Student: The target is the HicB-like antitoxin of toxin-antitoxin system domain-containing protein, from bacteria.

Target sequence: MKRKKKIKKNIFNYTVIFEPAKEGGFIIHVPALPGCHTQGETLDEAYQMAQDAIYGYIKTLQQMRKEVPIEVGDSIVARIPVKI

Starting minibinder: MFKRKEYRKFYRAIYKAIEEFAKNGSPEDFEDLVEELAKFLAEFLDEDPETAYVVAYGMANRVLDKARKAKQ

The two are predicted to dock like this:
Amino acid sequence: MKRKKKIKKNIFNYTVIFEPAKEGGFIIHVPALPGCHTQGETLDEAYQMAQDAIYGYIKTLQQMRKEVPIEVGDSIVARIPVKI
Amino acid sequence: MFKRKEYRKFYRAIYKAIEEFAKNGSPEDFEDLVEELAKFLAEFLDEDPETAYVVAYGMANRVLDKARKAKQ
């Protein structure tokens, strides 16, 4: 009798930048996916909207048989001060 | 450059249009909806037409899929 092994789902990880909007809420940027932006009223909403936007983007690329951008390795996000 | 765009207002309008299509639109008009959305997105995001189409299709299809499941 074969034991059924639990299969892990494929999880794609993308860096997401949350930018506070001047009118309140958040604007979302996904550096690895050109044009993949969204927004939300709260951080929790913005996070969920980002998951939806990324999902739709990737699924569309797969349906079109196009290459899906993958983040490789650890990315570093930094804020660099510049004196003017 | 990010702060010069009204992203939240723009995206709310896009999702509202898709939600209205989900309520009152015909499946035959889906491709026309996506093409129109892609034009707005290409200009707003300053992206090439192919990238804008991917964004528009993904947004529209995801919203419609969620609306369909909510009715079941």
């Amino acid at each position: 009798m074969k034991r059924k092994k639990k299969i892990k789902k494929n999880i794609f990880n993308y860096t997401v930048i949350f930018e506070p909007a001047k009118e309140g809420g958040f604007i979302i940027h996904v550096p690895a996916l050109p044009g993949c932006h969204t927004q939300g009223e709260t951080l929790d909403e913005a996070y969920q909207m980002a998951q939806d936007a990324i999902y739709g983007y990737i699924k569309t690329l797969q349906q079109m048989r196009k290459e899906v951008p993958i983040e490789v390795g650890d990315s570093i996000v930094a804020r660099i001060p510049v004196k003017i | 450059m990010f702060k010069r765009k009204e992203y939240r207002k723009f995206y709310r309008a896009i999702y509202k249009a898709i939600e209205e299509f989900a309520k009152n639109g015909s499946p035959e008009d889906f491709e026309d909806l996506v093409e129109e959305l892609a034009k707005f997105l290409a200009e707003f995001l300053d992206e090439d037409p192919e990238t804008a189409y991917v964004v528009a299709y993904g947004m529209a299809n995801r919203v419609l899929d969620k609306a369909r499941k909510a009715k079941q």

Tutor: All structures and effects here come from computation, not experiment.

Student: What does R62Q, in the binder's third helix, do?

Tutor: Computed binding is about unchanged. Arg62 forms a salt bridge with the target's Asp52 and lies against Tyr55. Glutamine gives up the bridge but still touches both and adds Gly56, so the charge seems dispensable. The starting design remains the reference.

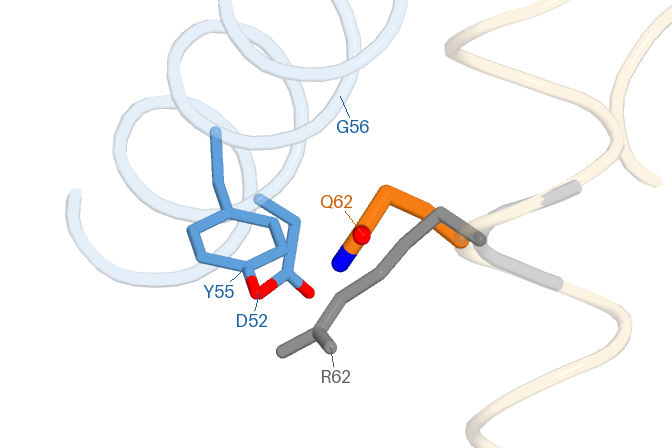
R62Q beside target Asp52, Tyr55 and Gly56, with the old side chain gray, the new one orange and target residues blue. Here and below, any dashes link polar atoms that lie close in one sampled model; the discussion ignores those that don't recur across predictions.

Student: And R62Y at the same position?

Tutor: It is inferior by the score. No reliable binding arrangement emerges, so the new contacts are unknown. A rigid ring may fit poorly where flexible arginine and glutamine both manage.

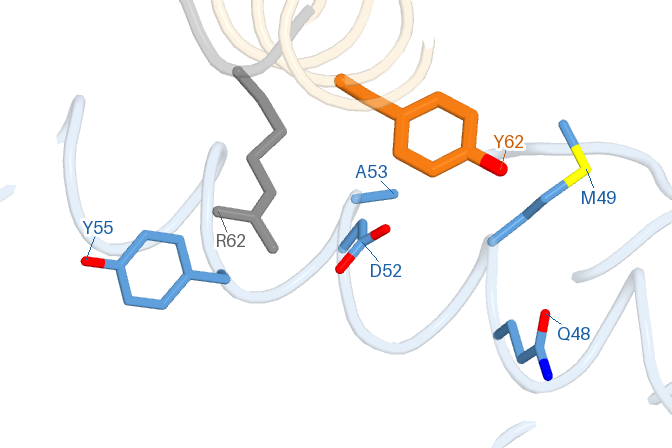
R62Y with target Met49, Asp52 and Tyr55.

Student: What about E50Q, earlier in that helix?

Tutor: Predicted affinity holds level, and the reference stands. Glu50 pairs with the target's Lys66; glutamine keeps the contact without the salt bridge, suggesting that the pairing adds little.

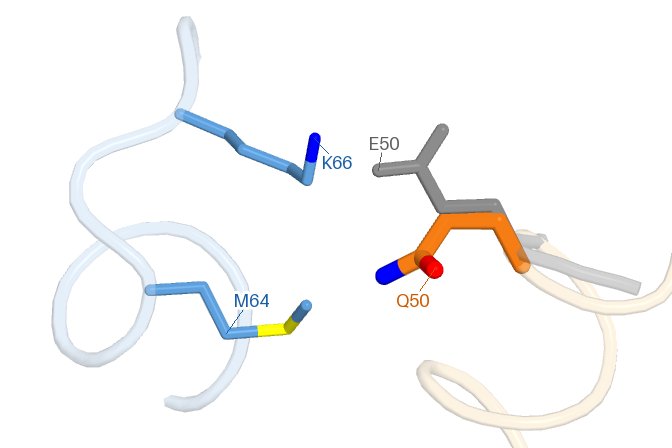
E50Q with target Met64 and Lys66.

Student: How does V55A, also in the third helix, fare?

Tutor: Computed binding goes up sharply, making this candidate the reference. Valine touches the target's Gly35 and Tyr57, alanine only Tyr57, while the binder's Tyr11 gains contact with target Thr38. The smaller side chain may let the binder settle more comfortably.

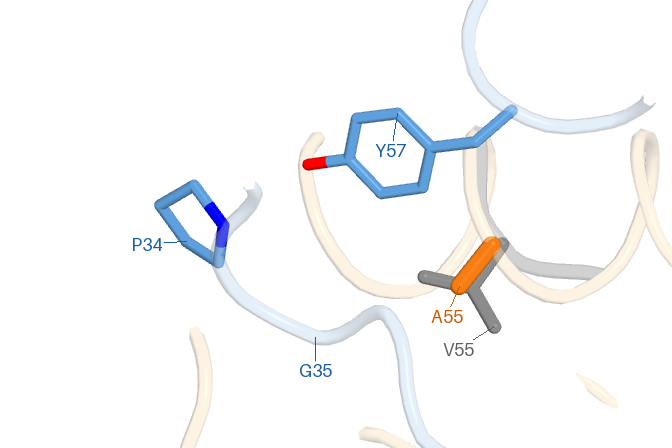
V55A with target Pro34, Gly35 and Tyr57.

Student: And E47D, in the loop before that helix?

Tutor: It is expected to hurt, so Glu47 stays. Glutamate grazes the target's Pro34 and Gly35, the shorter aspartate only Gly35. Binder Arg4 also gains a salt bridge to target Glu19, so the contacts do not readily explain the decline.

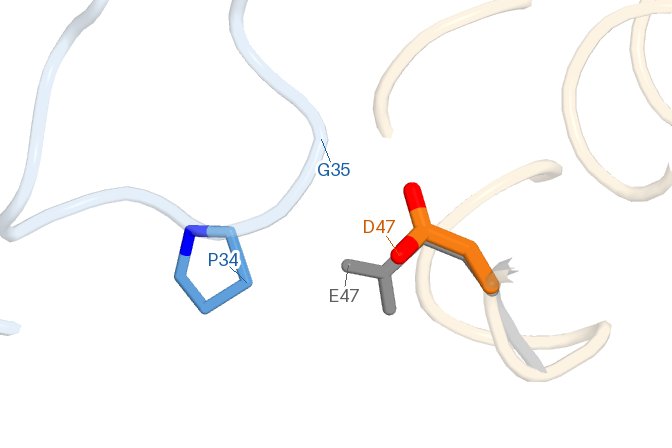
E47D with target Pro34 and Gly35.

Student: What happens when E50K reverses a charge?

Tutor: The prediction hardly moves, and the mutation is not kept. The salt bridge to target Lys66 becomes a meeting of two positive charges. Perhaps these flexible side chains can turn toward water, which would also fit the glutamine result.

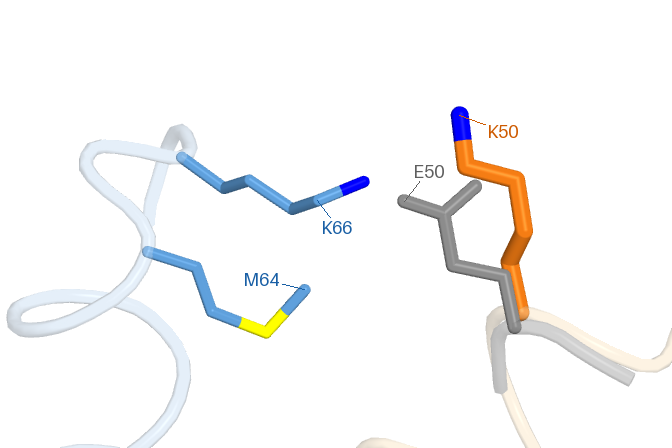
E50K with target Met64 and Lys66.

Student: What does Y7L do in the first helix?

Tutor: It is expected to reduce affinity and is dropped. Leucine still meets the target's Ile27 and His37 but loses tyrosine's hydrogen bond to His37. Either that bond or the broad ring could matter; this candidate cannot separate them.

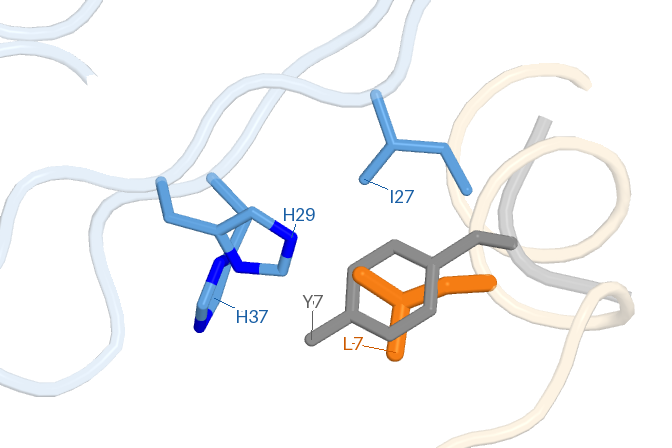
Y7L with target Ile27, His29 and His37.

Student: How about R4Q, R8S and V54F together?

Tutor: The candidate is far inferior by the score, with no dependable model of the complex. In the reference, Arg4 near the binder's tip has no stable partner, while Val54 sits against target Tyr57, Thr60 and Leu61. Arg8, in the first helix, hydrogen-bonds to the target's Gln39 and Gly24 backbone and forms a salt bridge with Glu41. Serine is probably too short for that network, and phenylalanine may crowd its site, but the blame cannot be divided.

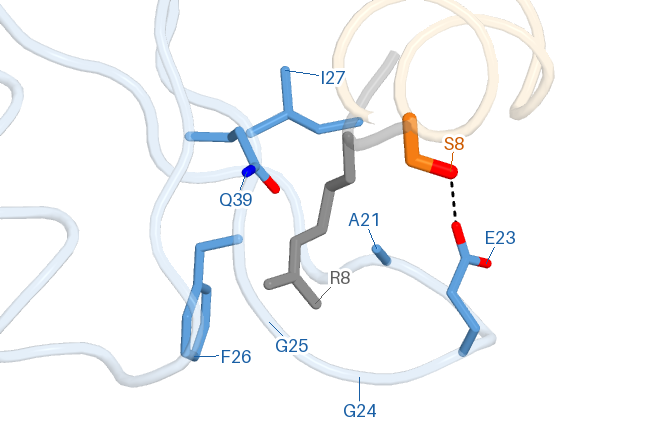
R8S with target Glu23, Gly24 and Gln39.

Student: And V54I on its own?

Tutor: This is expected to enhance affinity, and it joins Ala55 in the reference. Isoleucine keeps valine's contacts with target Tyr57, Thr60 and Leu61 and also reaches Met64. Its extra carbon plausibly fills this largely hydrophobic patch better.

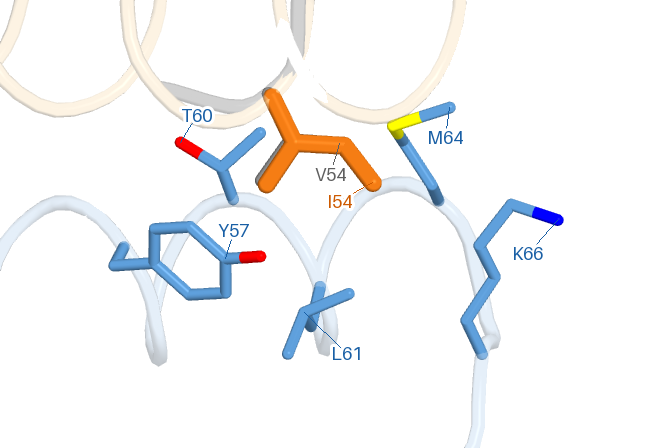
V54I with target Tyr57, Thr60, Leu61 and Met64.

Student: What comes of combining Y7H, R8L and G58T?

Tutor: Computed binding goes down steeply, and none is retained. His7 keeps the target's Ile27 but loses His37. Leu8 still makes contact but cannot supply arginine's hydrogen bonds or salt bridge. In the third helix, Thr58 hydrogen-bonds to target Thr60, as glycine's backbone does, and adds bulk against Gly56 and Tyr57. Neighboring contacts shift too, and no single cause is isolated.

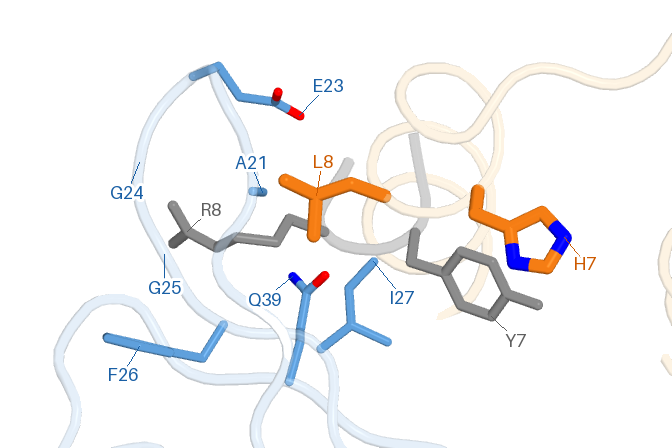
R8L and Y7H with target Glu23, Gly24, Ile27 and Gln39.

Student: What does R8V do alone?

Tutor: It is expected to hurt, so Arg8 stays. Valine touches only the target's Gln39, with none of arginine's polar bonds. The binder's Arg12 takes over the salt bridge to Glu41, apparently without making up the loss. Position 8 seems to need reach and hydrogen-bond donors.

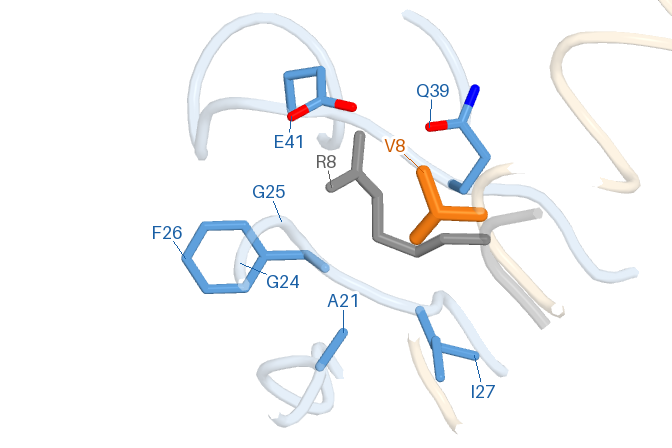
R8V with target Gly24, Gln39 and Glu41.

Student: And Y57H, in the binder's third helix?

Tutor: It is superior by the score and enters the reference. Tyrosine simply rests against the target's Thr60, whereas histidine also hydrogen-bonds to it. A ring nitrogen placed near the threonine hydroxyl is the likely benefit.

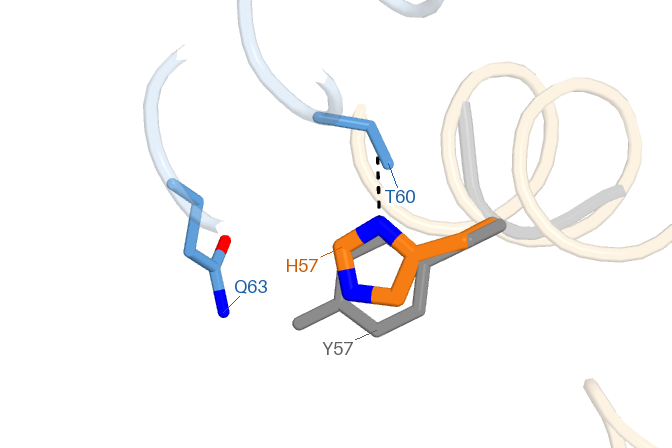
Y57H with target Thr60 and Gln63.

Student: What about K39E, in the second helix?

Tutor: No real change in affinity is expected, and Lys39 is kept. Neither side chain has a lasting contact with the target, which fits the indifference to charge.

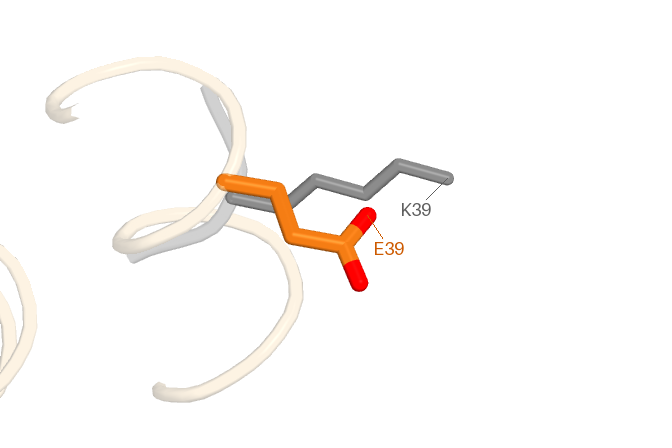
K39E, with no target residue near enough to draw.

Student: How do R8N, E47I and H57M fare as a set?

Tutor: They are expected to reduce affinity greatly, leaving the reference as it is. Asn8 holds the hydrogen bond to the target's Gly24 backbone but loses the bonds to Gln39 and Glu41. Met57 touches target Thr60 without a hydrogen bond, and Ile47 only brushes Gly35. The losses at 8 and 57 echo the single mutations there, though their shares are unknown.

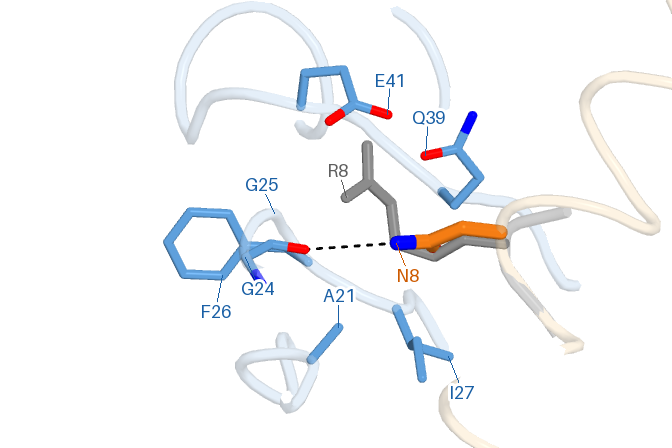
R8N with target Gly24, Gln39 and Glu41.

Student: And R12Y, E50S and I54V?

Tutor: Computed binding goes down, so all are discarded. In the first helix, Tyr12 loses arginine's contact with target Gln39. Ser50 gives up the salt bridge to target Lys66, and Val54 no longer reaches Met64. Undoing the favorable V54I probably contributes, while position 50 has tolerated losing its bridge before.

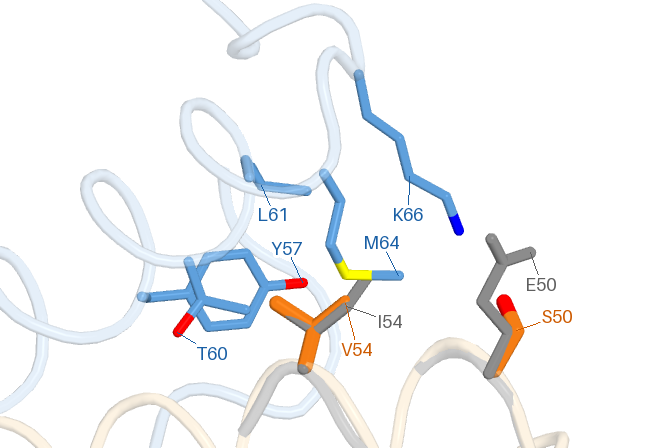
I54V and E50S with target Tyr57, Leu61, Met64 and Lys66.

Student: What about Y7F, T51S and N61L?

Tutor: Together they are expected to help, and this candidate becomes the reference. Phe7 meets the target's Ile27 and His37, where tyrosine in the preceding reference meets only Ile27. In the third helix, Ser51 keeps threonine's contact with target Pro34, and Leu61 lightly touches Lys59, Thr60 and Gln63, where asparagine has no steady partner. Binder Glu47 also sits more firmly against Pro34 and Gly35. No one mutation can claim the gain, but position 7 appears to manage without a hydroxyl, hinting that Y7L suffers from losing the ring.

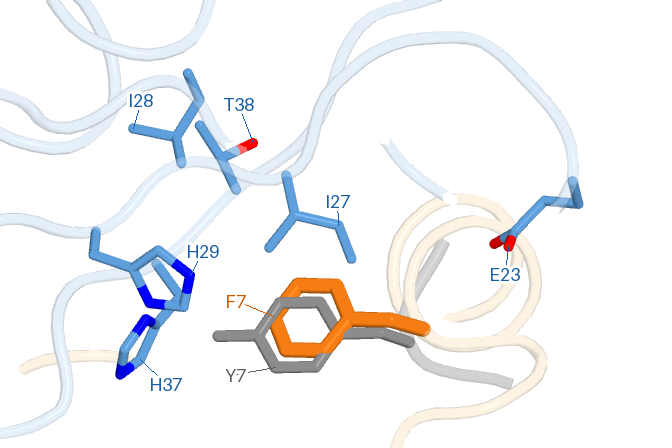
Y7F with target Ile27, His29 and His37.

Student: Which design is best overall?

Tutor: That candidate, which carries Y7F, T51S, V54I, V55A, Y57H and N61L. It is far superior to the start by the score, and its interface is predicted with confidence.

Final sequence: MFKRKEFRKFYRAIYKAIEEFAKNGSPEDFEDLVEELAKFLAEFLDEDPESAYIAAHGMALRVLDKARKAKQ

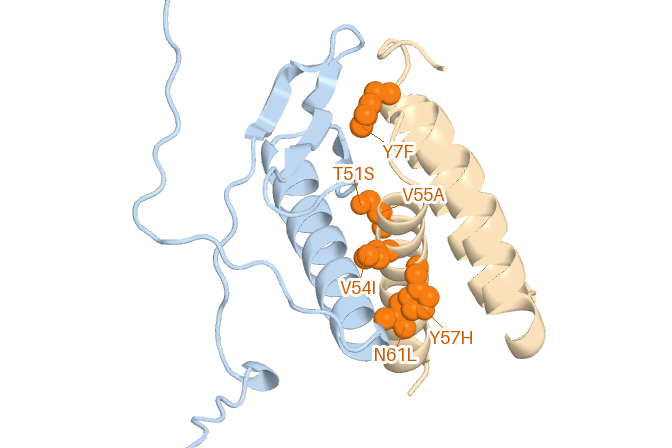
The final complex, with the target pale blue, the binder pale orange and side chains that differ from the start as orange spheres.

Student: So what does this target want from a binder?

Tutor: The predictions favor a first helix lying against the target's strands, with Arg8 bonding to Gly24, Gln39 and Glu41, and phenylalanine or tyrosine at 7 over Ile27 and His37. Binder Tyr11, Tyr15, Leu45 and Tyr53 add packing, though their importance is untested.

In the third helix, they favor isoleucine at 54 against the target's Tyr57, Leu61 and Met64, a small alanine at 55, and histidine at 57 bonding to Thr60. Gly58 also bonds to Thr60 through its backbone, and its only replacement comes within an unfavorable combination. Charge seems to matter little at binder positions 39, 50 and 62.

The predictions argue against shorter side chains at 8, leucine at 7, aspartate at 47, valine at 55 and tyrosine at 62.